# Side-chain changes in a minibinder against a PadR domain

A tryptophan on one of the target's strands is the landmark of this site, with a histidine-bearing loop and a helical surface nearby. The target is a transcription regulator PadR N-terminal domain-containing protein from Spirochaetota, and the 71-residue minibinder meets it with helices 1 and 3. All structures and outcomes here are computed predictions, not experimental measurements.

Target sequence: MERDEELLEKWKSQFRKGFLELCLLELLSAEGRSYGLAIMERMRDLGLDISEGTLYPLLMRLTKDGSIAASWETPEVGHPRKYYTITSLGATLLSAMIEEYDRSQAVRTGISGGGKAE

Starting binder: DKRKKELIFDLRELIKIAKEILKSDKASKSERKELKGAIKKSKKSIKKGEGLEEILNEAEKVLKKYEKYAQ

Folding the sequences together gives this model.
């Protein structure tokens, strides 16, 4: 019980590193520019509960890599808020990531399907 | 309170950005001191639940100067 929970969390930590990146790029591609709180809320609504401590380093790394762009915007009423948009580099990478994700799913299901003929 | 929660969330984002800039070797001693000051003020404002918008505006100006160091 304690050992299997520890092993699962270790695996989830490794899995999430790439998966969250794909999800973030896809969210920005599909829904347009967004900001940190909205991203967290949207991911939670979709069933992916992520912390600020996980999200913000990821946003900064993707900005540094050029996959997303960030800008400060101040509405007429309110405060400055940092908005993120996917870049053309990010969109190209996202397409490749989706293909790799789909391929990995096919591998997993091919293994679990165990040579069954249909 | 929805507005207050949003300001706190955005201030926490600013703190995370400032901490990432501080991880780099690019900021000078004085620049690091300014960033640490912004973090301290932001944390204090979050704790009190007061001055959130004013401190957020101040912190944003500091971060804009040094975000280049996070690249």

Each trial mutates the template, meaning the best design so far, and is judged against it.

## Trial 1: Arg12 to His

Arg12, on binder helix 1, forms a salt bridge with target Glu52. With His in its place, predicted binding deteriorates, so Arg stays. The variant cannot be placed reliably on the target, but a shorter, mostly neutral side chain is probably a poor partner for glutamate.

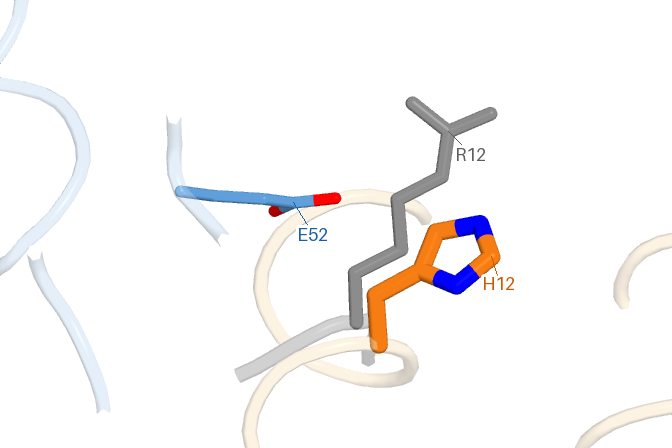
Arg12 to His, with the old side chain in gray, the new one in orange and target Glu52 in blue. Here and below, any dashes link polar atoms that lie close in one sampled model; the text counts only contacts that most of the models share.

## Trial 2: Lys16 to Phe

One turn along, Lys16 rests against target Tyr56. The Phe variant shows far better predicted binding and becomes the template. Its ring keeps Tyr56 and also reaches target Pro57 and Met60. This largely nonpolar patch likely suits a broad aromatic face better than a flexible chain with a charged tip.

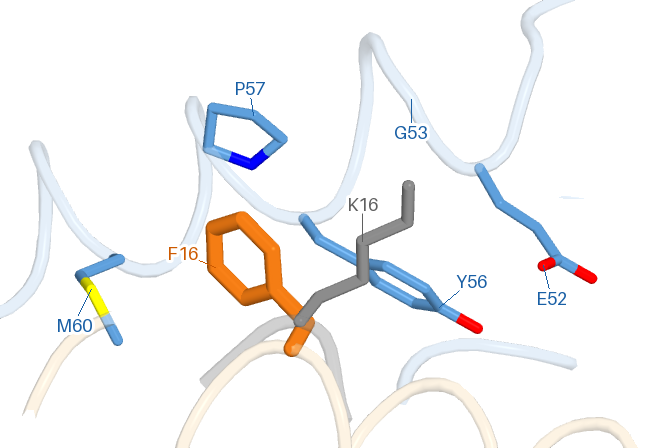
Lys16 to Phe near target Tyr56, Pro57 and Met60.

## Trial 3: Asp10 to His

Asp10 on helix 1 hydrogen-bonds to target His79 and pairs with target Arg81. Next to the template, the His variant is expected to bind far worse, and it is dropped. No trustworthy pose emerges, though histidine presumably cannot replace a compact carboxylate that serves both partners.

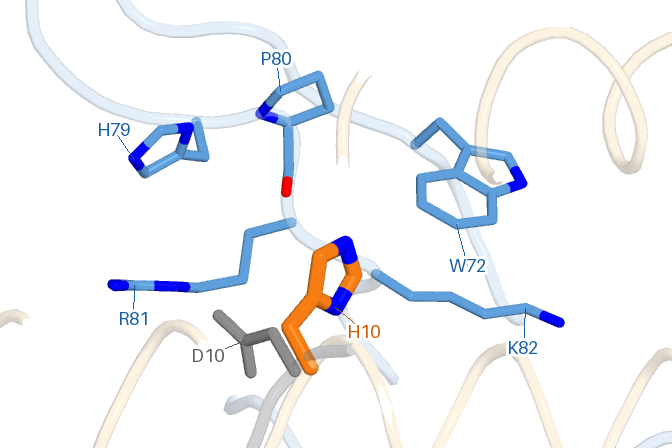
Asp10 to His among target Trp72, His79 and Arg81.

## Trial 4: Arg12 to Tyr

Here Tyr replaces Arg12, the partner of target Glu52. This binder underperforms the template by a wide predicted margin, so Arg remains. Tyr finds no lasting contact, and binder Phe9 loses target Gly36 and Tyr56, although binder Glu67 settles against target Trp72. As with His, losing the positive charge is a likely cause, perhaps compounded by the disturbance at Phe9.

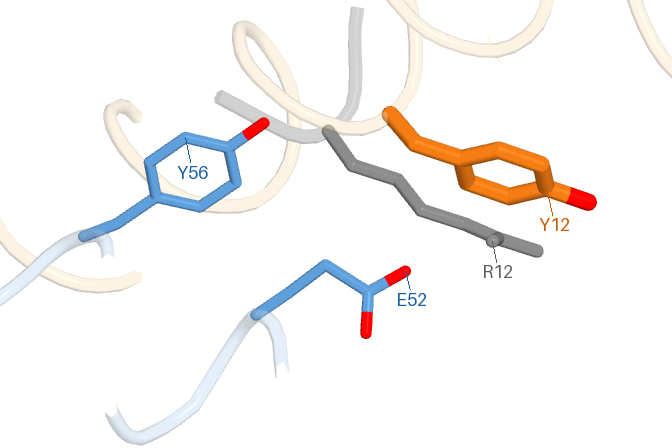
Arg12 to Tyr beside target Glu52 and Tyr56.

## Trial 5: Arg12 to His and Phe16 to Met

These mutations alter both the partner of target Glu52 and the ring covering target Tyr56, Pro57 and Met60. Modelled binding is greatly diminished, and neither is kept. His12 only grazes Glu52, while Met16 holds Tyr56 and Pro57 but misses Met60. His12 is already unfavorable alone, and the reduced nonpolar coverage may add to the cost.

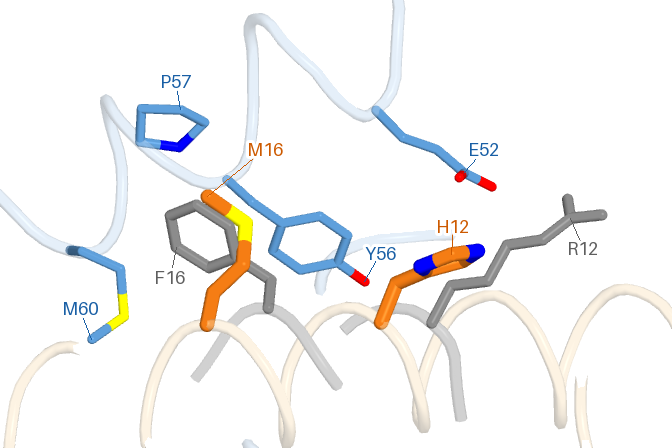
Arg12 to His and Phe16 to Met, with target Glu52, Tyr56, Pro57 and Met60.

## Trial 6: Leu56 to Val

Leu56, on binder helix 3, lies against the target loop at His79 and Pro80. With Val, predicted binding holds about steady, and the template keeps Leu. Val touches the same residues, which suggests that a smaller hydrophobic group is enough here.

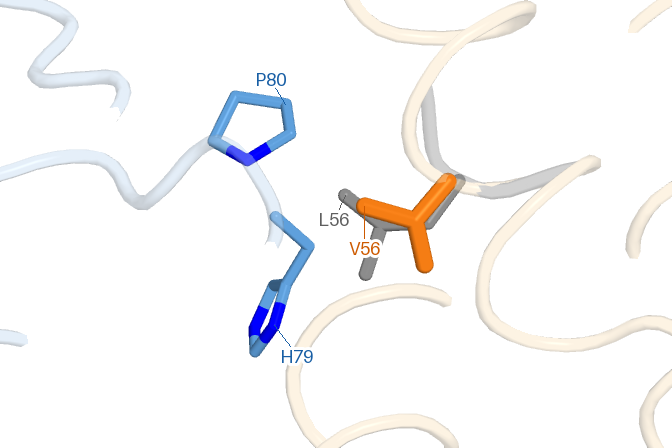
Leu56 to Val next to target His79 and Pro80.

## Trial 7: Glu60 to Asp

Glu60 on helix 3 leans on target Trp72 and Pro80. The Asp variant shows much poorer computed binding and is set aside. It retains Pro80 but loses Trp72. Since the charge is unchanged and Asp is one methylene shorter, reach appears to be the issue.

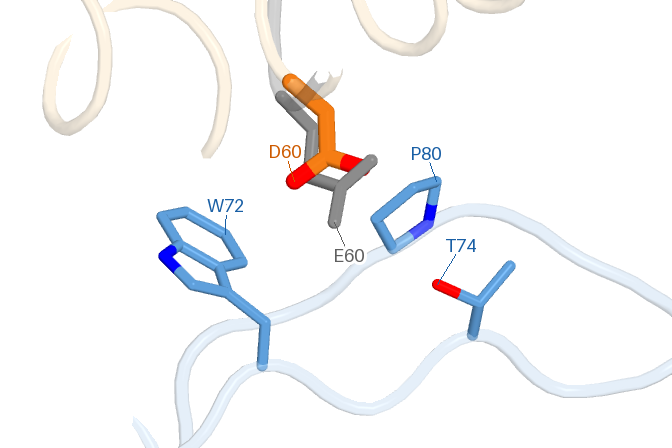
Glu60 to Asp with target Trp72, Thr74 and Pro80.

## Trial 8: Phe16 to Val and Glu67 to Tyr

Phe16 covers the target's Tyr56 patch, while Glu67 on helix 3 hydrogen-bonds to target Trp72 and pairs with target Lys82. Compared with the template, the double mutant is predicted to bind far worse and is discarded. Its pose is too uncertain to interpret. Lost aromatic packing, a lost charge pair or both could be responsible.

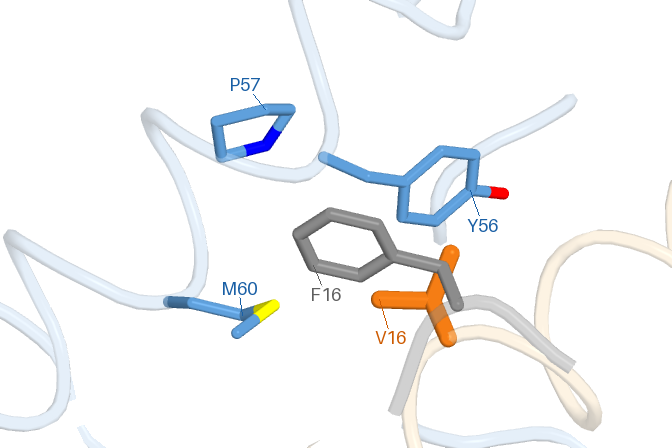
Phe16 to Val near target Tyr56, Pro57 and Met60.

## Trial 9: Arg3 to Tyr

Arg3, early in helix 1, just brushes target Gly78 and His79. The binder carrying Tyr roughly matches the template in predicted binding, and Arg stays. Tyr lies against His79 and hydrogen-bonds to it, so added contacts do not always bring a benefit.

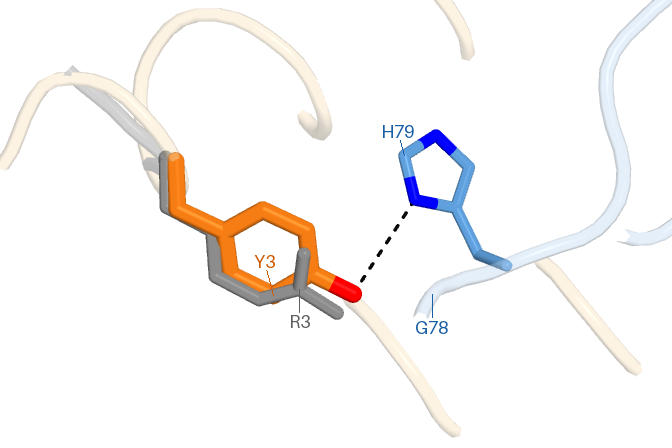
Arg3 to Tyr beside target Gly78 and His79.

## Trial 10: Glu20 to Gly

Glu20 on helix 1 sits against target Met60. In the Gly mutant, modelled binding is diminished, so Glu is retained. Gly hardly reaches Met60, and binder Ile17 loses that contact too. The cost may come from lost packing, glycine's low helix propensity or both.

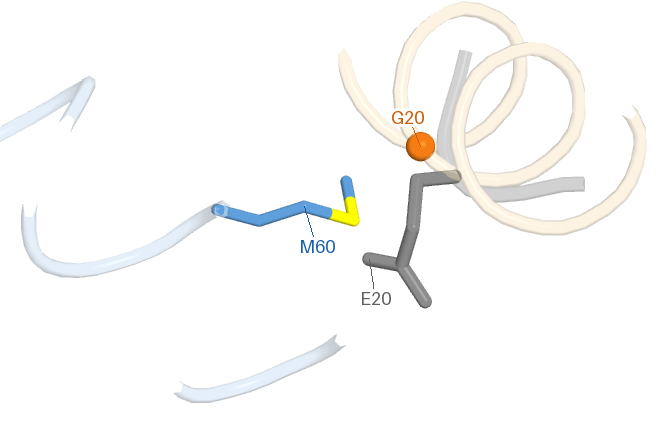
Glu20 to Gly next to target Met60.

## Trial 11: Ser30 to Gly

Ser30 is on helix 2 and has no persistent contact with the target. With Gly, predicted binding stays about level, and the template is unchanged. Gly makes no lasting contact either, as fits a position away from the interface.

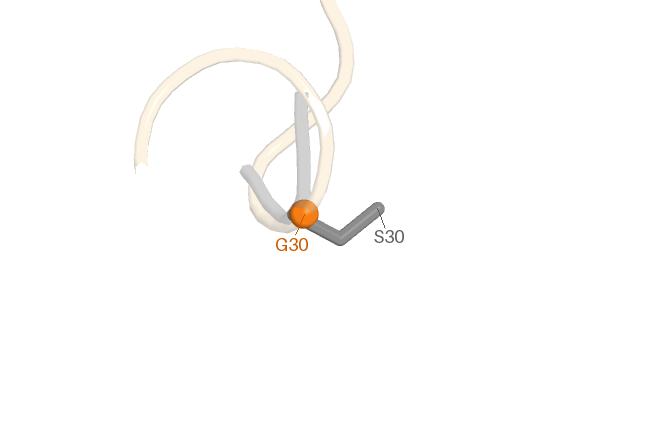
Ser30 to Gly, with no target residue near enough to draw.

## Trial 12: Phe9 to Leu

Phe9 on helix 1 nestles among target Gly36, Leu37, Met40, Glu52 and Tyr56, with a backbone hydrogen bond to Tyr56. The Leu variant shows far poorer predicted binding and is not kept. There is no dependable pose, but Leu plausibly fails to fill the space that the larger, flat ring occupies.

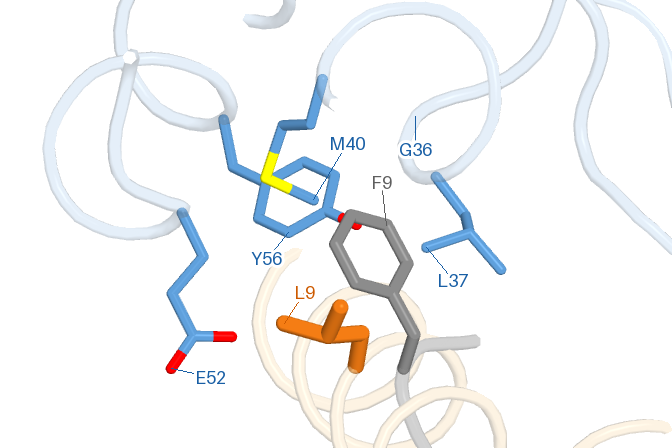
Phe9 to Leu among target Gly36, Leu37, Met40, Glu52 and Tyr56.

## Trial 13: Lys2 to Arg and Ala70 to Leu

Lys2 on helix 1 has no stable partner, and Ala70 on helix 3 only skims target Lys64. Next to the template, this variant is expected to bind better, and both mutations carry forward.

Arg2 and binder Lys5 now form salt bridges with target Glu41, while Leu70 lightly touches target Met60 and Lys64. Binder Glu67 gains packing against target Trp72, and binder Ile17 loses Met60. The new charge pairs are a plausible explanation, but neither mutation is tested alone.

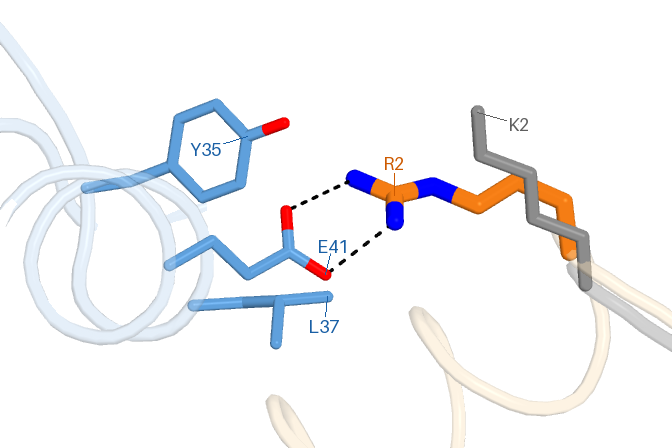
Lys2 to Arg near target Tyr35, Leu37 and Glu41.

## Trial 14: Glu6 to Trp

Glu6 on helix 1 touches target Leu37 and forms a salt bridge with target Arg81. The binder carrying Trp underperforms the template in predicted binding, so Glu stays. Trp keeps Leu37 but gives up Arg81, and the bridges from binder Arg2 and Lys5 to target Glu41 disappear. A bulky neutral ring seems to disrupt this group of charge pairs.

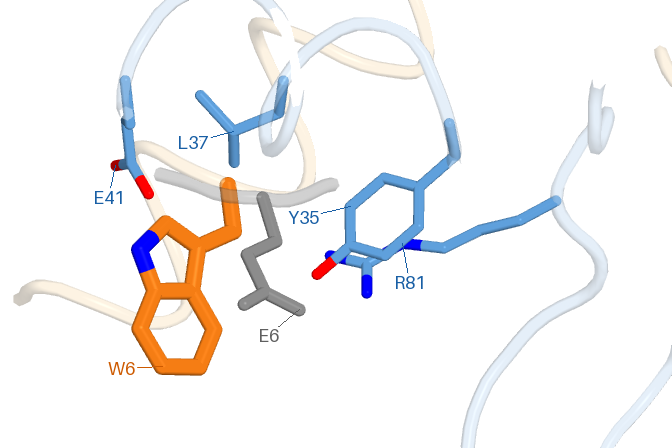
Glu6 to Trp with target Leu37, Glu41 and Arg81.

## Trial 15: Glu6 to Ser and Leu56 to Pro

Glu6 contacts target Leu37 and Arg81, and Leu56 contacts target His79 and Pro80. With both mutated, computed binding is diminished, and the pair is dropped. Ser6 offers Arg81 only a hydrogen bond, Pro56 keeps only His79, and binder Lys5 loses target Glu41. Proline may also strain helix 3, so the cost cannot be pinned on either change.

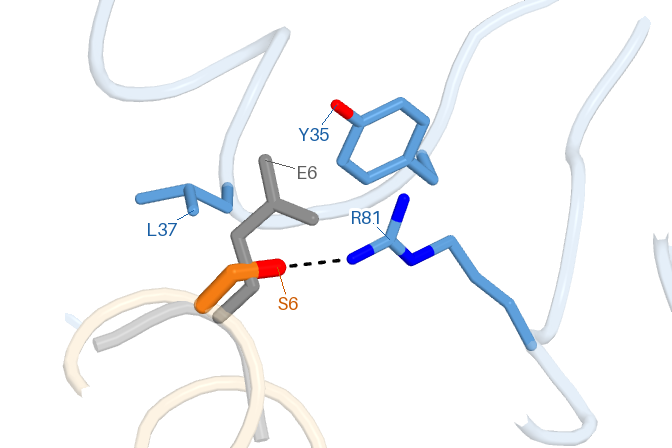
Glu6 to Ser near target Tyr35, Leu37 and Arg81.

## Trial 16: Glu60 to Phe

Glu60 lies against target Trp72 and Pro80. With Phe there, predicted binding improves, and this becomes the template. The ring keeps both contacts and adds target Thr74. Binder Ile17 also gains Trp72, while binder Asn57 loses Pro80. Together with the Asp result, this suggests that the position rewards reach and packing surface more than negative charge.

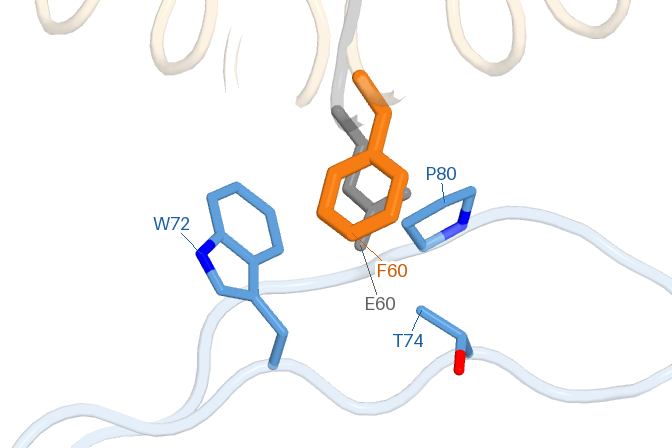
Glu60 to Phe with target Trp72, Thr74 and Pro80.

## Trial 17: Glu13 to Lys

Glu13 on helix 1 rests on target Tyr56 and hydrogen-bonds to target Tyr84. The Lys variant shows much poorer predicted binding, so Glu remains. Lys keeps both interactions but also meets target Lys82, while binder Ile17 loses Lys82 and binder Leu63 loses target Trp72. Placing one positive charge beside another is the likely problem.

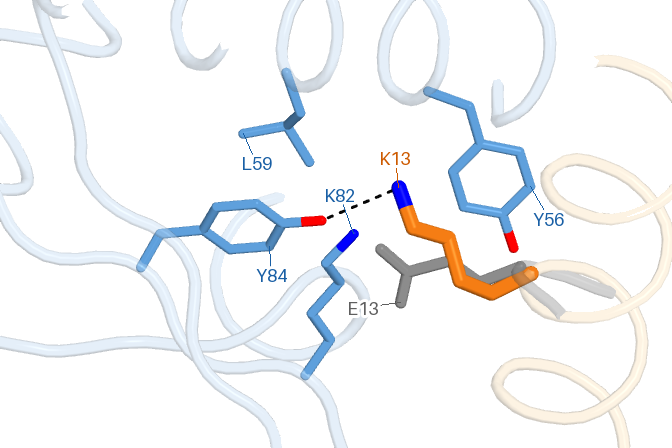
Glu13 to Lys among target Tyr56, Lys82 and Tyr84.

## The resulting design

The best design overall comes from trial 16 and combines Lys2 to Arg, Lys16 to Phe, Glu60 to Phe and Ala70 to Leu. It is predicted to bind far better than the starting binder, and its interface is modelled with confidence.

Final binder: DRRKKELIFDLRELIFIAKEILKSDKASKSERKELKGAIKKSKKSIKKGEGLEEILNEAFKVLKKYEKYLQ

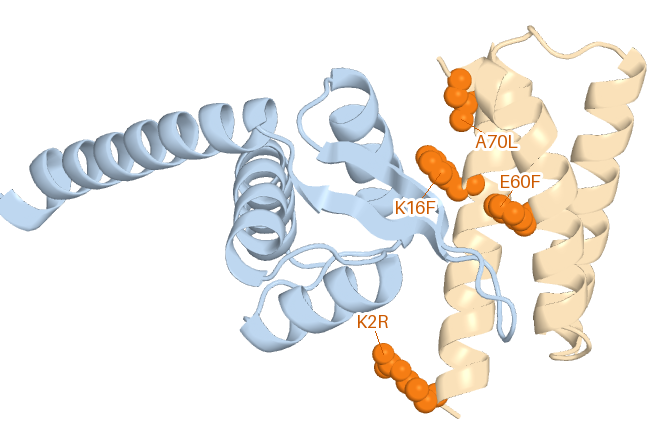
The final complex, with the target in pale blue, the binder in pale orange and the mutated side chains as orange spheres.

## What this target wants from a binder

The predictions favor aromatic rings on the target's nonpolar patches: binder Phe9 against Leu37 and Met40, Phe16 across Tyr56, Pro57 and Met60, and Phe60 against Trp72, Thr74 and Pro80.

Around those rings, they favor complementary polar groups. Binder Glu6 and Asp10 pair with target Arg81, Arg12 pairs with target Glu52, and Glu13 hydrogen-bonds to target Tyr84. Arg2 facing target Glu41, Leu70, and Glu67 facing target Lys82 also belong to the favored design, though their evidence comes only from paired mutations.

Binder positions 3, 30 and 56 tolerate Tyr, Gly and Val respectively, without a clear gain. The predictions argue against shrinking the side chains at 9, 20 and 60, removing the charges at 6, 10 and 12, or putting a positive charge at 13.